Variants of a minibinder against an OmpW family protein

The target is an OmpW family protein, and the sequence used may be one domain of it: MKITQFTICALIGIASMSAYGQQNSVRAGLIDLTIHSDSPNLSTNGPTFLTPQPAGVTVGDATTLLLGYTRKLDEHFDIDVVLGLPPRHDVKGTGLLAPFGVIAQVKQAAPTVFLNYNFGAPQNKFRPFVGVGMNYTHFFDAQSTSSGQLSSGGPTKIELSDSFGWAAQVGASYKLGDRWSLVGSVATAKVKSDMTATTGSIERKTTIDFRPVVYTLGLAYGF
The starting binder is a minibinder of 85 residues: DILKKILKILKEIRTEIKEQLKENKKIDIELEKEIKKEEKKKNPDKKLLLELKIEKIGTQIYIILLKIFKPIIKKAIEYVEEKLN

The two are predicted to dock like this:
Amino acid sequence: MKITQFTICALIGIASMSAYGQQNSVRAGLIDLTIHSDSPNLSTNGPTFLTPQPAGVTVGDATTLLLGYTRKLDEHFDIDVVLGLPPRHDVKGTGLLAPFGVIAQVKQAAPTVFLNYNFGAPQNKFRPFVGVGMNYTHFFDAQSTSSGQLSSGGPTKIELSDSFGWAAQVGASYKLGDRWSLVGSVATAKVKSDMTATTGSIERKTTIDFRPVVYTLGLAYGF
Amino acid sequence: DILKKILKILKEIRTEIKEQLKENKKIDIELEKEIKKEEKKKNPDKKLLLELKIEKIGTQIYIILLKIFKPIIKKAIEYVEEKLN
């Protein structure tokens, strides 16, 4: 009976996984959210002279803390849950609103779940991965700035709708020791929100396609 | 001190990439041999053949990814070494 090289590698891999018994990991680190937003100029239900065109918005970047959890399913697949501490994003005016600078601010919580495929074998220290999944983004604490209220002519309420969309990522992990790994990734998701700015009876609306490119770097602990 | 620790990790990653390139090129050759051996049988095991072919494709993709990451890690090492000097 002949034992092939990949059979020997599989037996070593199984023994290594059994010795460590690490089905789960948590990670913490940093997220750099770069936003490449695209939106139409603001529409209004009010007089044209109160919303001179072109008048638009763009969403600024943010950095926050990464929290992640991963559950191994088999030697290649895992389920990966990614969270960020809710960052604050500046919403800047564009066109004729550009002199007003930051006209709104909003926080978001964006839990994302991926199914990852990890390349190589479980015993390899360096494992690239790809993943696909779903993102839910909840916007909260949305508010107009003093400058935004000046540009709108009064107290202004800001609302952004929730988003559900697909997500995708690529990344790699490197084992540093028995339980510790370094994990880096680049992700995007389909995130769209309807923004409404209300000043008295005047509504100004757009739909923001966020088009995020999200970089993460974290330290993971297996257990 | 943090830059020195980062440099050490990057060099370990470079070494691991080089080692895995060598090992997986050998695995790819052995998988090809096993596939050909099974295909020459009068009654080849179709399930085994499928499993071997999938493993070979996975090995080839891993080799490609290792080749892509090799220069990226080299550049990262050079960047950190520049910052330390």
All structures, contacts and binding outcomes described here were computed from predicted models, and none has been measured in the laboratory.

The first variant carried Ile13Met + Glu51Leu, with position 13 in the binder's helix 1 and position 51 in its helix 2. It is predicted to bind much better than the starting design. Ile13 had packed against the target's Phe126 and Tyr174, and Met13 kept both contacts. Position 51 had no steady target contact before or after. Around them, the binder's Gln20 gained a hydrogen bond to the backbone of Phe126, and Phe69 reached Gly171, while Tyr62 lost its hydrogen bond to the backbone of Phe126. The longer, flexible Met may have suited this greasy spot, but the two changes came together and neither can be credited alone. Both were carried forward.

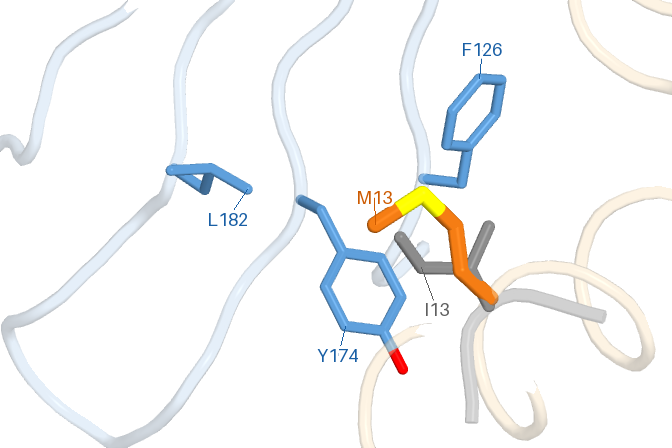
Ile13Met in the binder, with Phe126, Tyr174 and Leu182 of the target. Dashes in these pictures mark polar contacts in a single prediction; the text goes by what most predictions agree on, which may be fewer bonds.

The next variant combined Met13Ile + Leu65Met, one change in each helix. It is predicted to bind worse than the best design so far, so neither change was kept. Ile13 still met Phe126 and Tyr174, and Met65 still lay against Phe119 and Pro128, as Leu65 had. The binder's pose shifted, however, and the hydrogen bond from Gln20 moved from the backbone of Phe126 to Asn124. Since the direct contacts of both residues survived, the loss may lie in how well the side chains filled the space, though the contacts do not settle this.

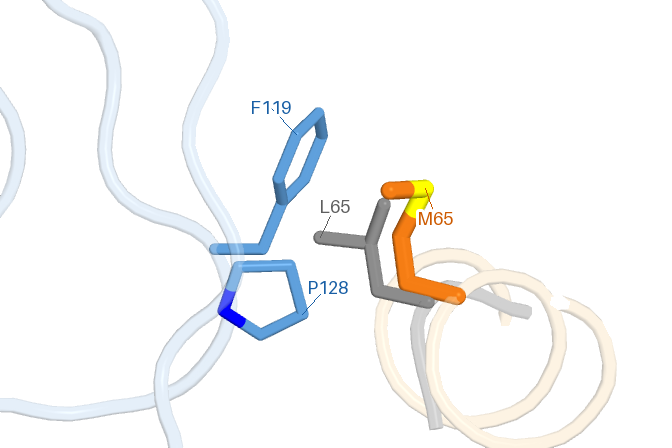
Leu65Met in the binder, with Phe119 and Pro128 of the target.

Ile17Thr + Leu66His came next, again with one change in each helix. This variant is expected to be a far weaker binder, and the best design so far stayed in place. Ile17 and Leu66 had both packed on the target's Phe126. The model of the variant was too uncertain to show new contacts. A likely reason is that both changes put more polar side chains against an aromatic ring that had been covered by greasy ones, but the pair does not show which mattered more.

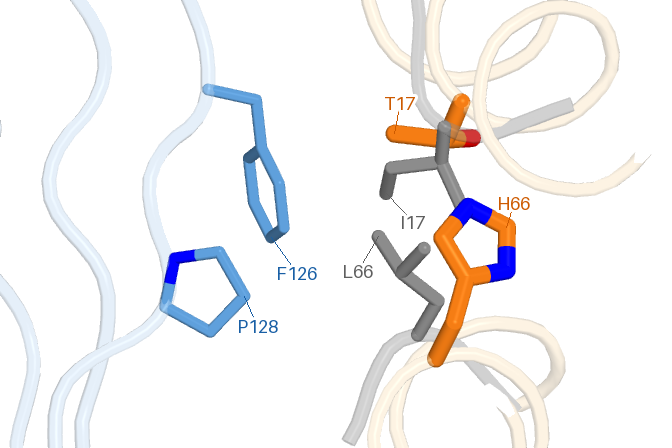
Ile17Thr and Leu66His in the binder, with Phe126 and Pro128 of the target.

Another variant held Glu12Asp + Phe69Leu. The pair is predicted to weaken binding greatly, and it was dropped. Glu12, in helix 1, had come only marginally close to Lys125 and Tyr174. Phe69, in helix 2, had packed on Phe126, Gly171 and Ala172. No reliable placement emerged for the variant, so its contacts are unknown. Leu is greasy too, but it is smaller than Phe and has no ring, so it may have covered this patch less fully.

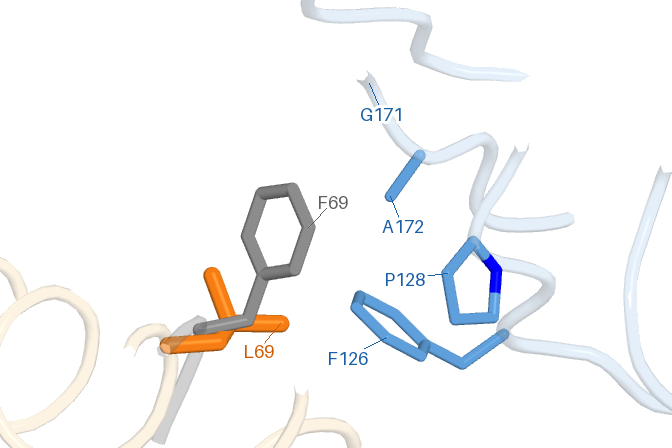
Phe69Leu in the binder, with Phe126, Pro128, Gly171 and Ala172 of the target.

Lys37Glu + Tyr79Lys followed, the former in helix 1 and the latter in helix 2. This variant outperforms the best design so far in silico, by a plain margin, and both changes were carried forward. Neither position had a steady contact with the target before or after, so the interface offers no explanation for the gain, and the pair does not reveal which change brought it.

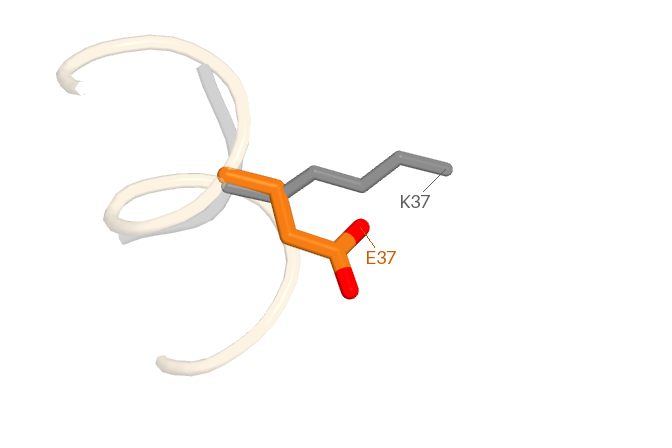
Lys37Glu in the binder, with no target residue close enough to be drawn.

A variant with Ile9Lys + Tyr62Phe was then modelled on that improved design. It is predicted to destabilize the complex severely, and it was not kept. Ile9, in helix 1, had packed on Tyr174 and Leu176. Tyr62, in helix 2, had packed on Phe119, Gly120 and Pro128 and made a hydrogen bond to Asn124. The new contacts could not be read with confidence. Lys9 would bring a charge to a greasy contact, while Phe62 would keep the ring but lose the hydroxyl, so either change could plausibly have hurt.

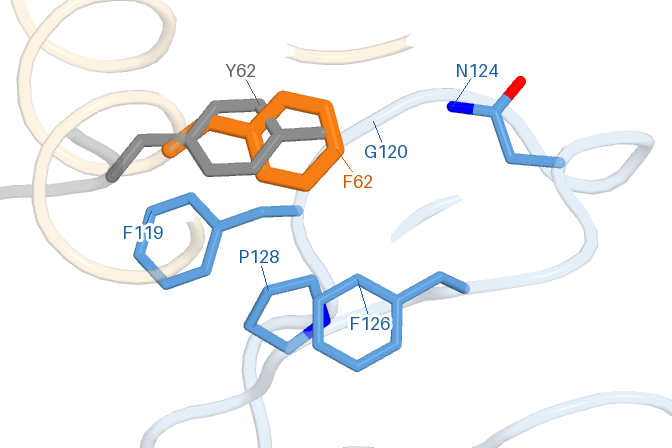
Tyr62Phe in the binder, with Phe119, Gly120, Asn124, Phe126 and Pro128 of the target.

Ile9Ala + Glu16Lys changed two positions in helix 1. This variant is expected to be a much weaker binder, and the best design so far was unchanged. Ile9 had rested on Tyr174 and Leu176, and Glu16 on Lys125 and Phe126. The resulting arrangement was not predicted clearly. Ala9 is much smaller than Ile, and Lys16 would place a positive charge near the target's own Lys125, so the loss may reflect either effect or both.

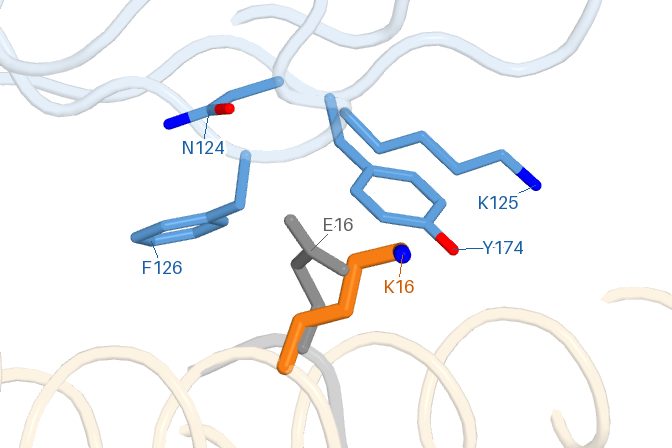
Glu16Lys in the binder, with Asn124, Lys125, Phe126 and Tyr174 of the target.

The single change Gly58Lys, in helix 2, was modelled next. It is predicted to strengthen binding, again by a plain margin, and it was carried forward. Gly58 had only just come near the target's Phe119, whereas Lys58 packed on Tyr117. Gly has no side chain to offer, so the likeliest reading is that the long Lys side chain added contact at this edge. Because nothing else changed, the predicted gain belongs to this position.

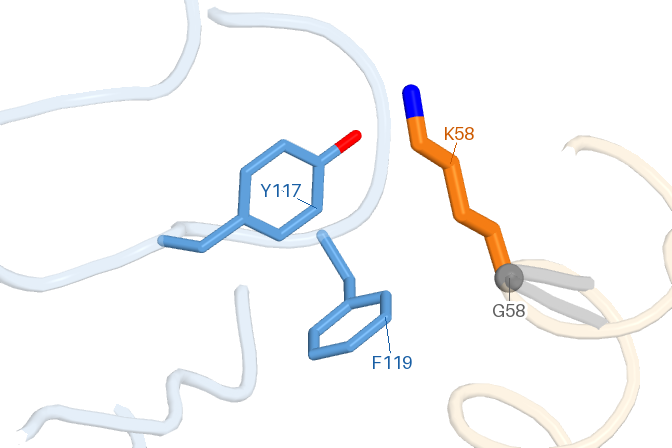
Gly58Lys in the binder, with Tyr117 and Phe119 of the target.

Met13Ala was also made alone, in helix 1. It is predicted to bind far worse, so Met13 stayed. Ala13 still touched Tyr174 but no longer reached Phe126. Nearby, Gln20 lost both its packing on Phe126 and its hydrogen bond to that residue's backbone. The small Ala side chain probably left Phe126 poorly covered, and here the predicted loss can be assigned to position 13.

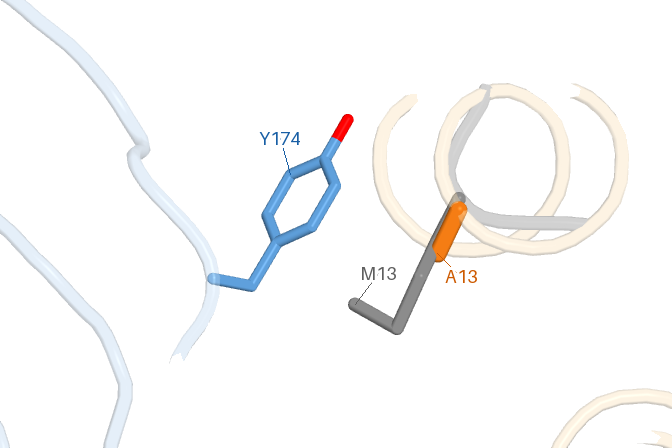
Met13Ala in the binder, with Tyr174 of the target.

Leu31Phe was another single change in helix 1. It is predicted to bind about as well as the best design so far, which was retained. Neither Leu31 nor Phe31 made a steady contact with the target, so the larger aromatic side chain had no evident partner there. That fits the lack of any clear effect.

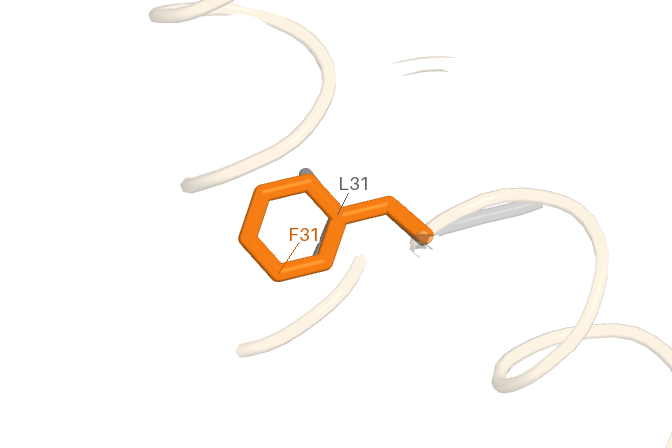
Leu31Phe in the binder, with no target residue close enough to be drawn.

Arg14Gln + Ile27Leu placed two changes in helix 1. In silico, this variant performs on a par with the best design so far, and it was not carried forward. Both positions were without steady target contacts before and after. Removing the charge of Arg14 and exchanging one greasy side chain for another at position 27 therefore left the interface with little reason to change.

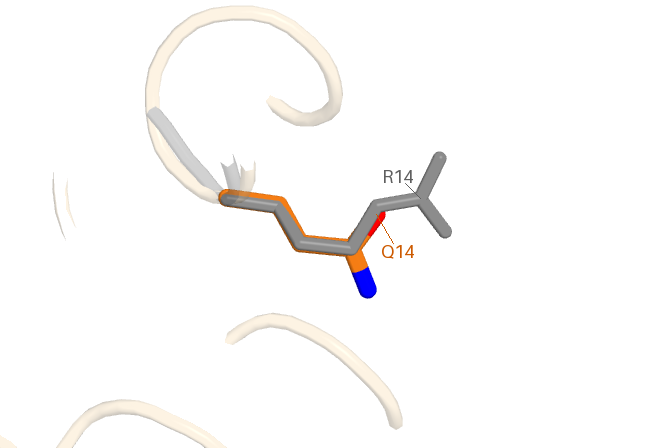
Arg14Gln in the binder, with no target residue close enough to be drawn.

Lys18Ile + Ile64Gly changed one position in each helix. Predicted binding was essentially level, and the best design so far remained. These are marked changes in character, from charged to greasy at 18 and from bulky to no side chain at 64. Still, neither position had a steady target contact in either model, which may be why the prediction hardly moved.

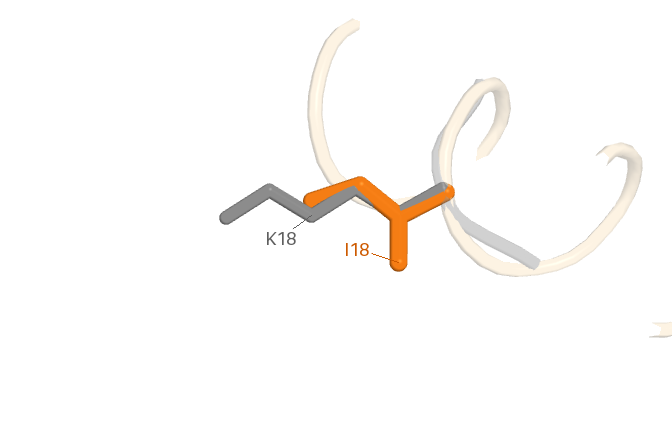
Lys18Ile in the binder, with no target residue close enough to be drawn.

Lys46Glu + Glu82Lys reversed the charge at two positions in helix 2. The variant is expected to bind with similar strength, and neither change was kept. Both residues lacked steady contacts with the target throughout. With no target partner close by, the reversed charges had little to act on directly.

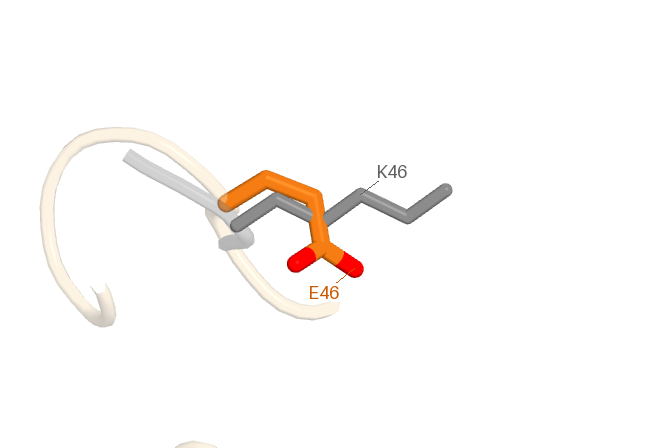
Lys46Glu in the binder, with no target residue close enough to be drawn.

Tyr62Met + Phe69Lys altered two positions in helix 2. This variant underperforms badly in silico, and it was rejected. Tyr62 had packed on Phe119, Gly120 and Pro128 and bonded to Asn124, while Phe69 had covered Phe126, Gly171 and Ala172. The variant's own contacts remained unclear. Two aromatic rings were lost at once, and Lys69 would set a charge against a largely greasy patch, which probably contributed.

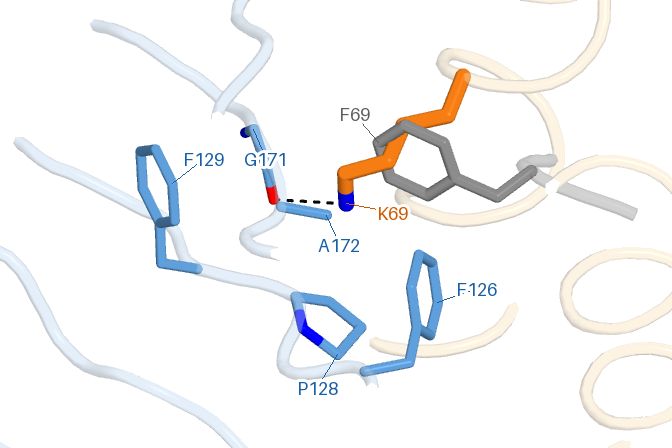
Phe69Lys in the binder, with Phe126, Pro128, Phe129, Gly171 and Ala172 of the target.

Gln20Glu + Tyr62Ile changed one residue in each helix. It is predicted to weaken binding greatly, and the best design so far held its place. The binder settled in a different pose. Glu20 formed a salt bridge with Arg179, a hydrogen bond with Tyr221 and packing on Tyr221 and Phe223, while Ile62 packed on Trp180 and Tyr221. Those new contacts evidently did not make up for the old ones in the prediction. Ile62 could not supply the hydrogen bond Tyr62 had made to Asn124, but the pair leaves the cause open.

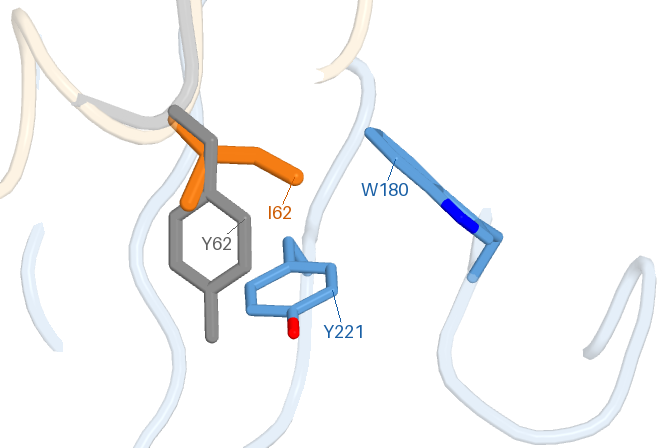
Tyr62Ile in the binder, with Trp180 and Tyr221 of the target.

Gln20Asp + Lys58Arg again paired the two helices. This variant is predicted to bind about equally well, so the best design so far was kept. Asp20 came only marginally near Asn124 and Phe126, losing the packing and backbone hydrogen bond of Gln20, and Glu16 no longer packed on Phe126. Arg58, in turn, held Tyr117 and added Phe119. The gain at one end may have offset the loss at the other, though the pair cannot prove it.

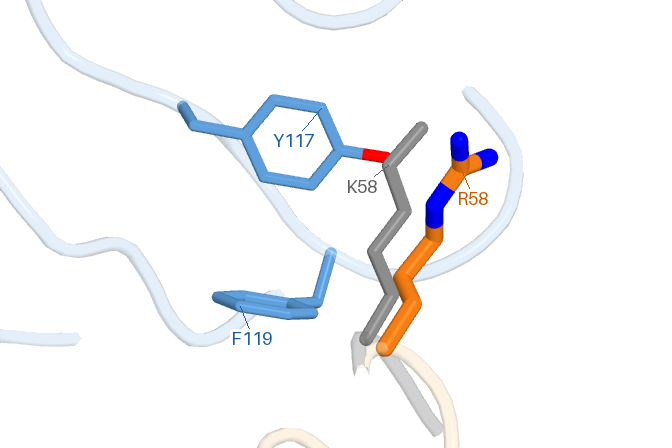
Lys58Arg in the binder, with Tyr117 and Phe119 of the target.

Met13Ser was a single change in helix 1. It is expected to be a far weaker binder, and Met13 was retained. Ser13 kept contact with Tyr174 but lost Phe126. Glu12 gained a hydrogen bond to Tyr174, yet Gln20 lost its contacts with Phe126, and Tyr62 lost its hydrogen bond to Asn124. A small, polar side chain seems a poor replacement for Met against this aromatic ring.

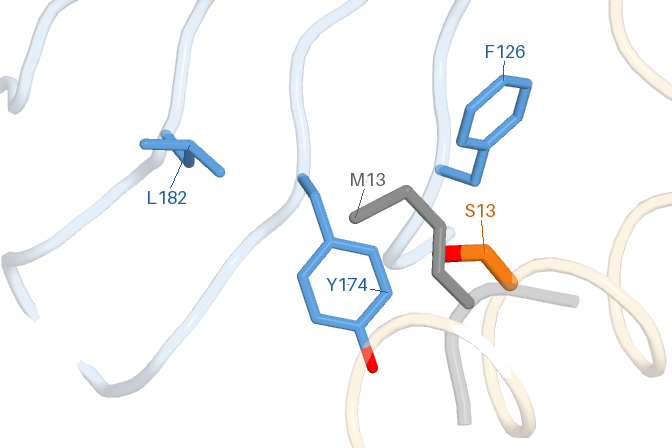
Met13Ser in the binder, with Phe126, Tyr174 and Leu182 of the target.

Glu16Tyr + Leu66Tyr brought a Tyr into each helix. The variant is predicted to destabilize the complex greatly, and it was set aside. Glu16 had packed on Lys125 and Phe126, and Leu66 on Phe126. No trustworthy pose was available for the new side chains. Two bulky rings may have been hard to fit around Phe126, but which one did the harm is unknown.

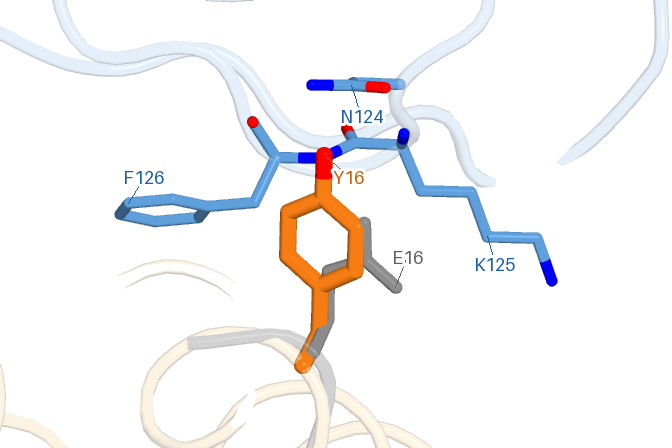
Glu16Tyr in the binder, with Asn124, Lys125 and Phe126 of the target.

The best design overall was therefore the one reached with Gly58Lys. It carries Ile13Met, Glu51Leu, Lys37Glu, Tyr79Lys and Gly58Lys, and it is predicted to bind much better than the starting design: DILKKILKILKEMRTEIKEQLKENKKIDIELEKEIKEEEKKKNPDKKLLLLLKIEKIKTQIYIILLKIFKPIIKKAIEKVEEKLN

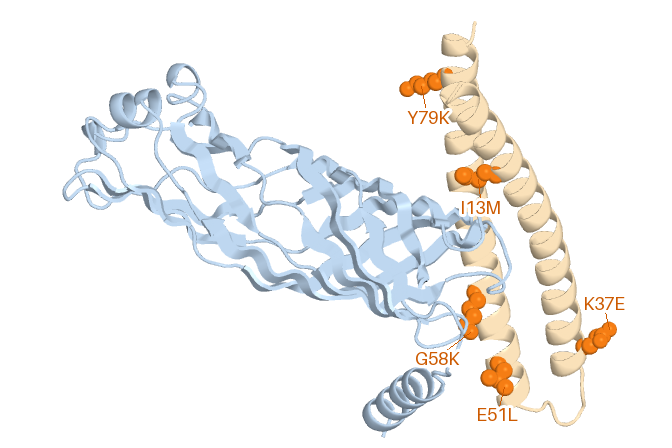
The whole final complex, with the target in pale blue, the binder in pale orange and the side chains that differ from the start as orange spheres.

What the predictions favor is a binder that surrounds the target's Phe126 with well-fitted, mostly greasy side chains. Position 13 gives the clearest lesson: Met is favored, while Ala and Ser, each tried alone, were much worse. Ile was the poorer choice in both pairs that compared it with Met, but other changes came along each time. Ile9, Ile17, Leu65 and Leu66 also look worth keeping as greasy contacts, although their replacements were tried only in pairs. Ile61, which packs on Phe119, was never varied.

Two aromatic positions deserve care. Tyr62 offers both a ring and a hydrogen bond to Asn124, and Phe, Met and Ile there all appeared in much weaker variants. Phe69 covers Phe126, Gly171 and Ala172, and neither Leu nor Lys appeared in a successful variant. Glu16 is best left alone near Lys125, since Lys and Tyr both came with large losses. Each of these changes had a partner, so the advice is cautious.

At the edge, position 58 favors a long, positively charged side chain that can reach Tyr117: Lys helped on its own, and Arg was tolerated alongside Asp20. Position 20 is less certain, because Asp accompanied an even result and Glu a large loss. Away from the target, many changes made little difference, yet Lys37Glu + Tyr79Lys helped without a visible contact, so such positions can still matter. Above all, the predictions advise against small or polar side chains at position 13 and against placing charge in the greasy contacts around Phe126 and Tyr174.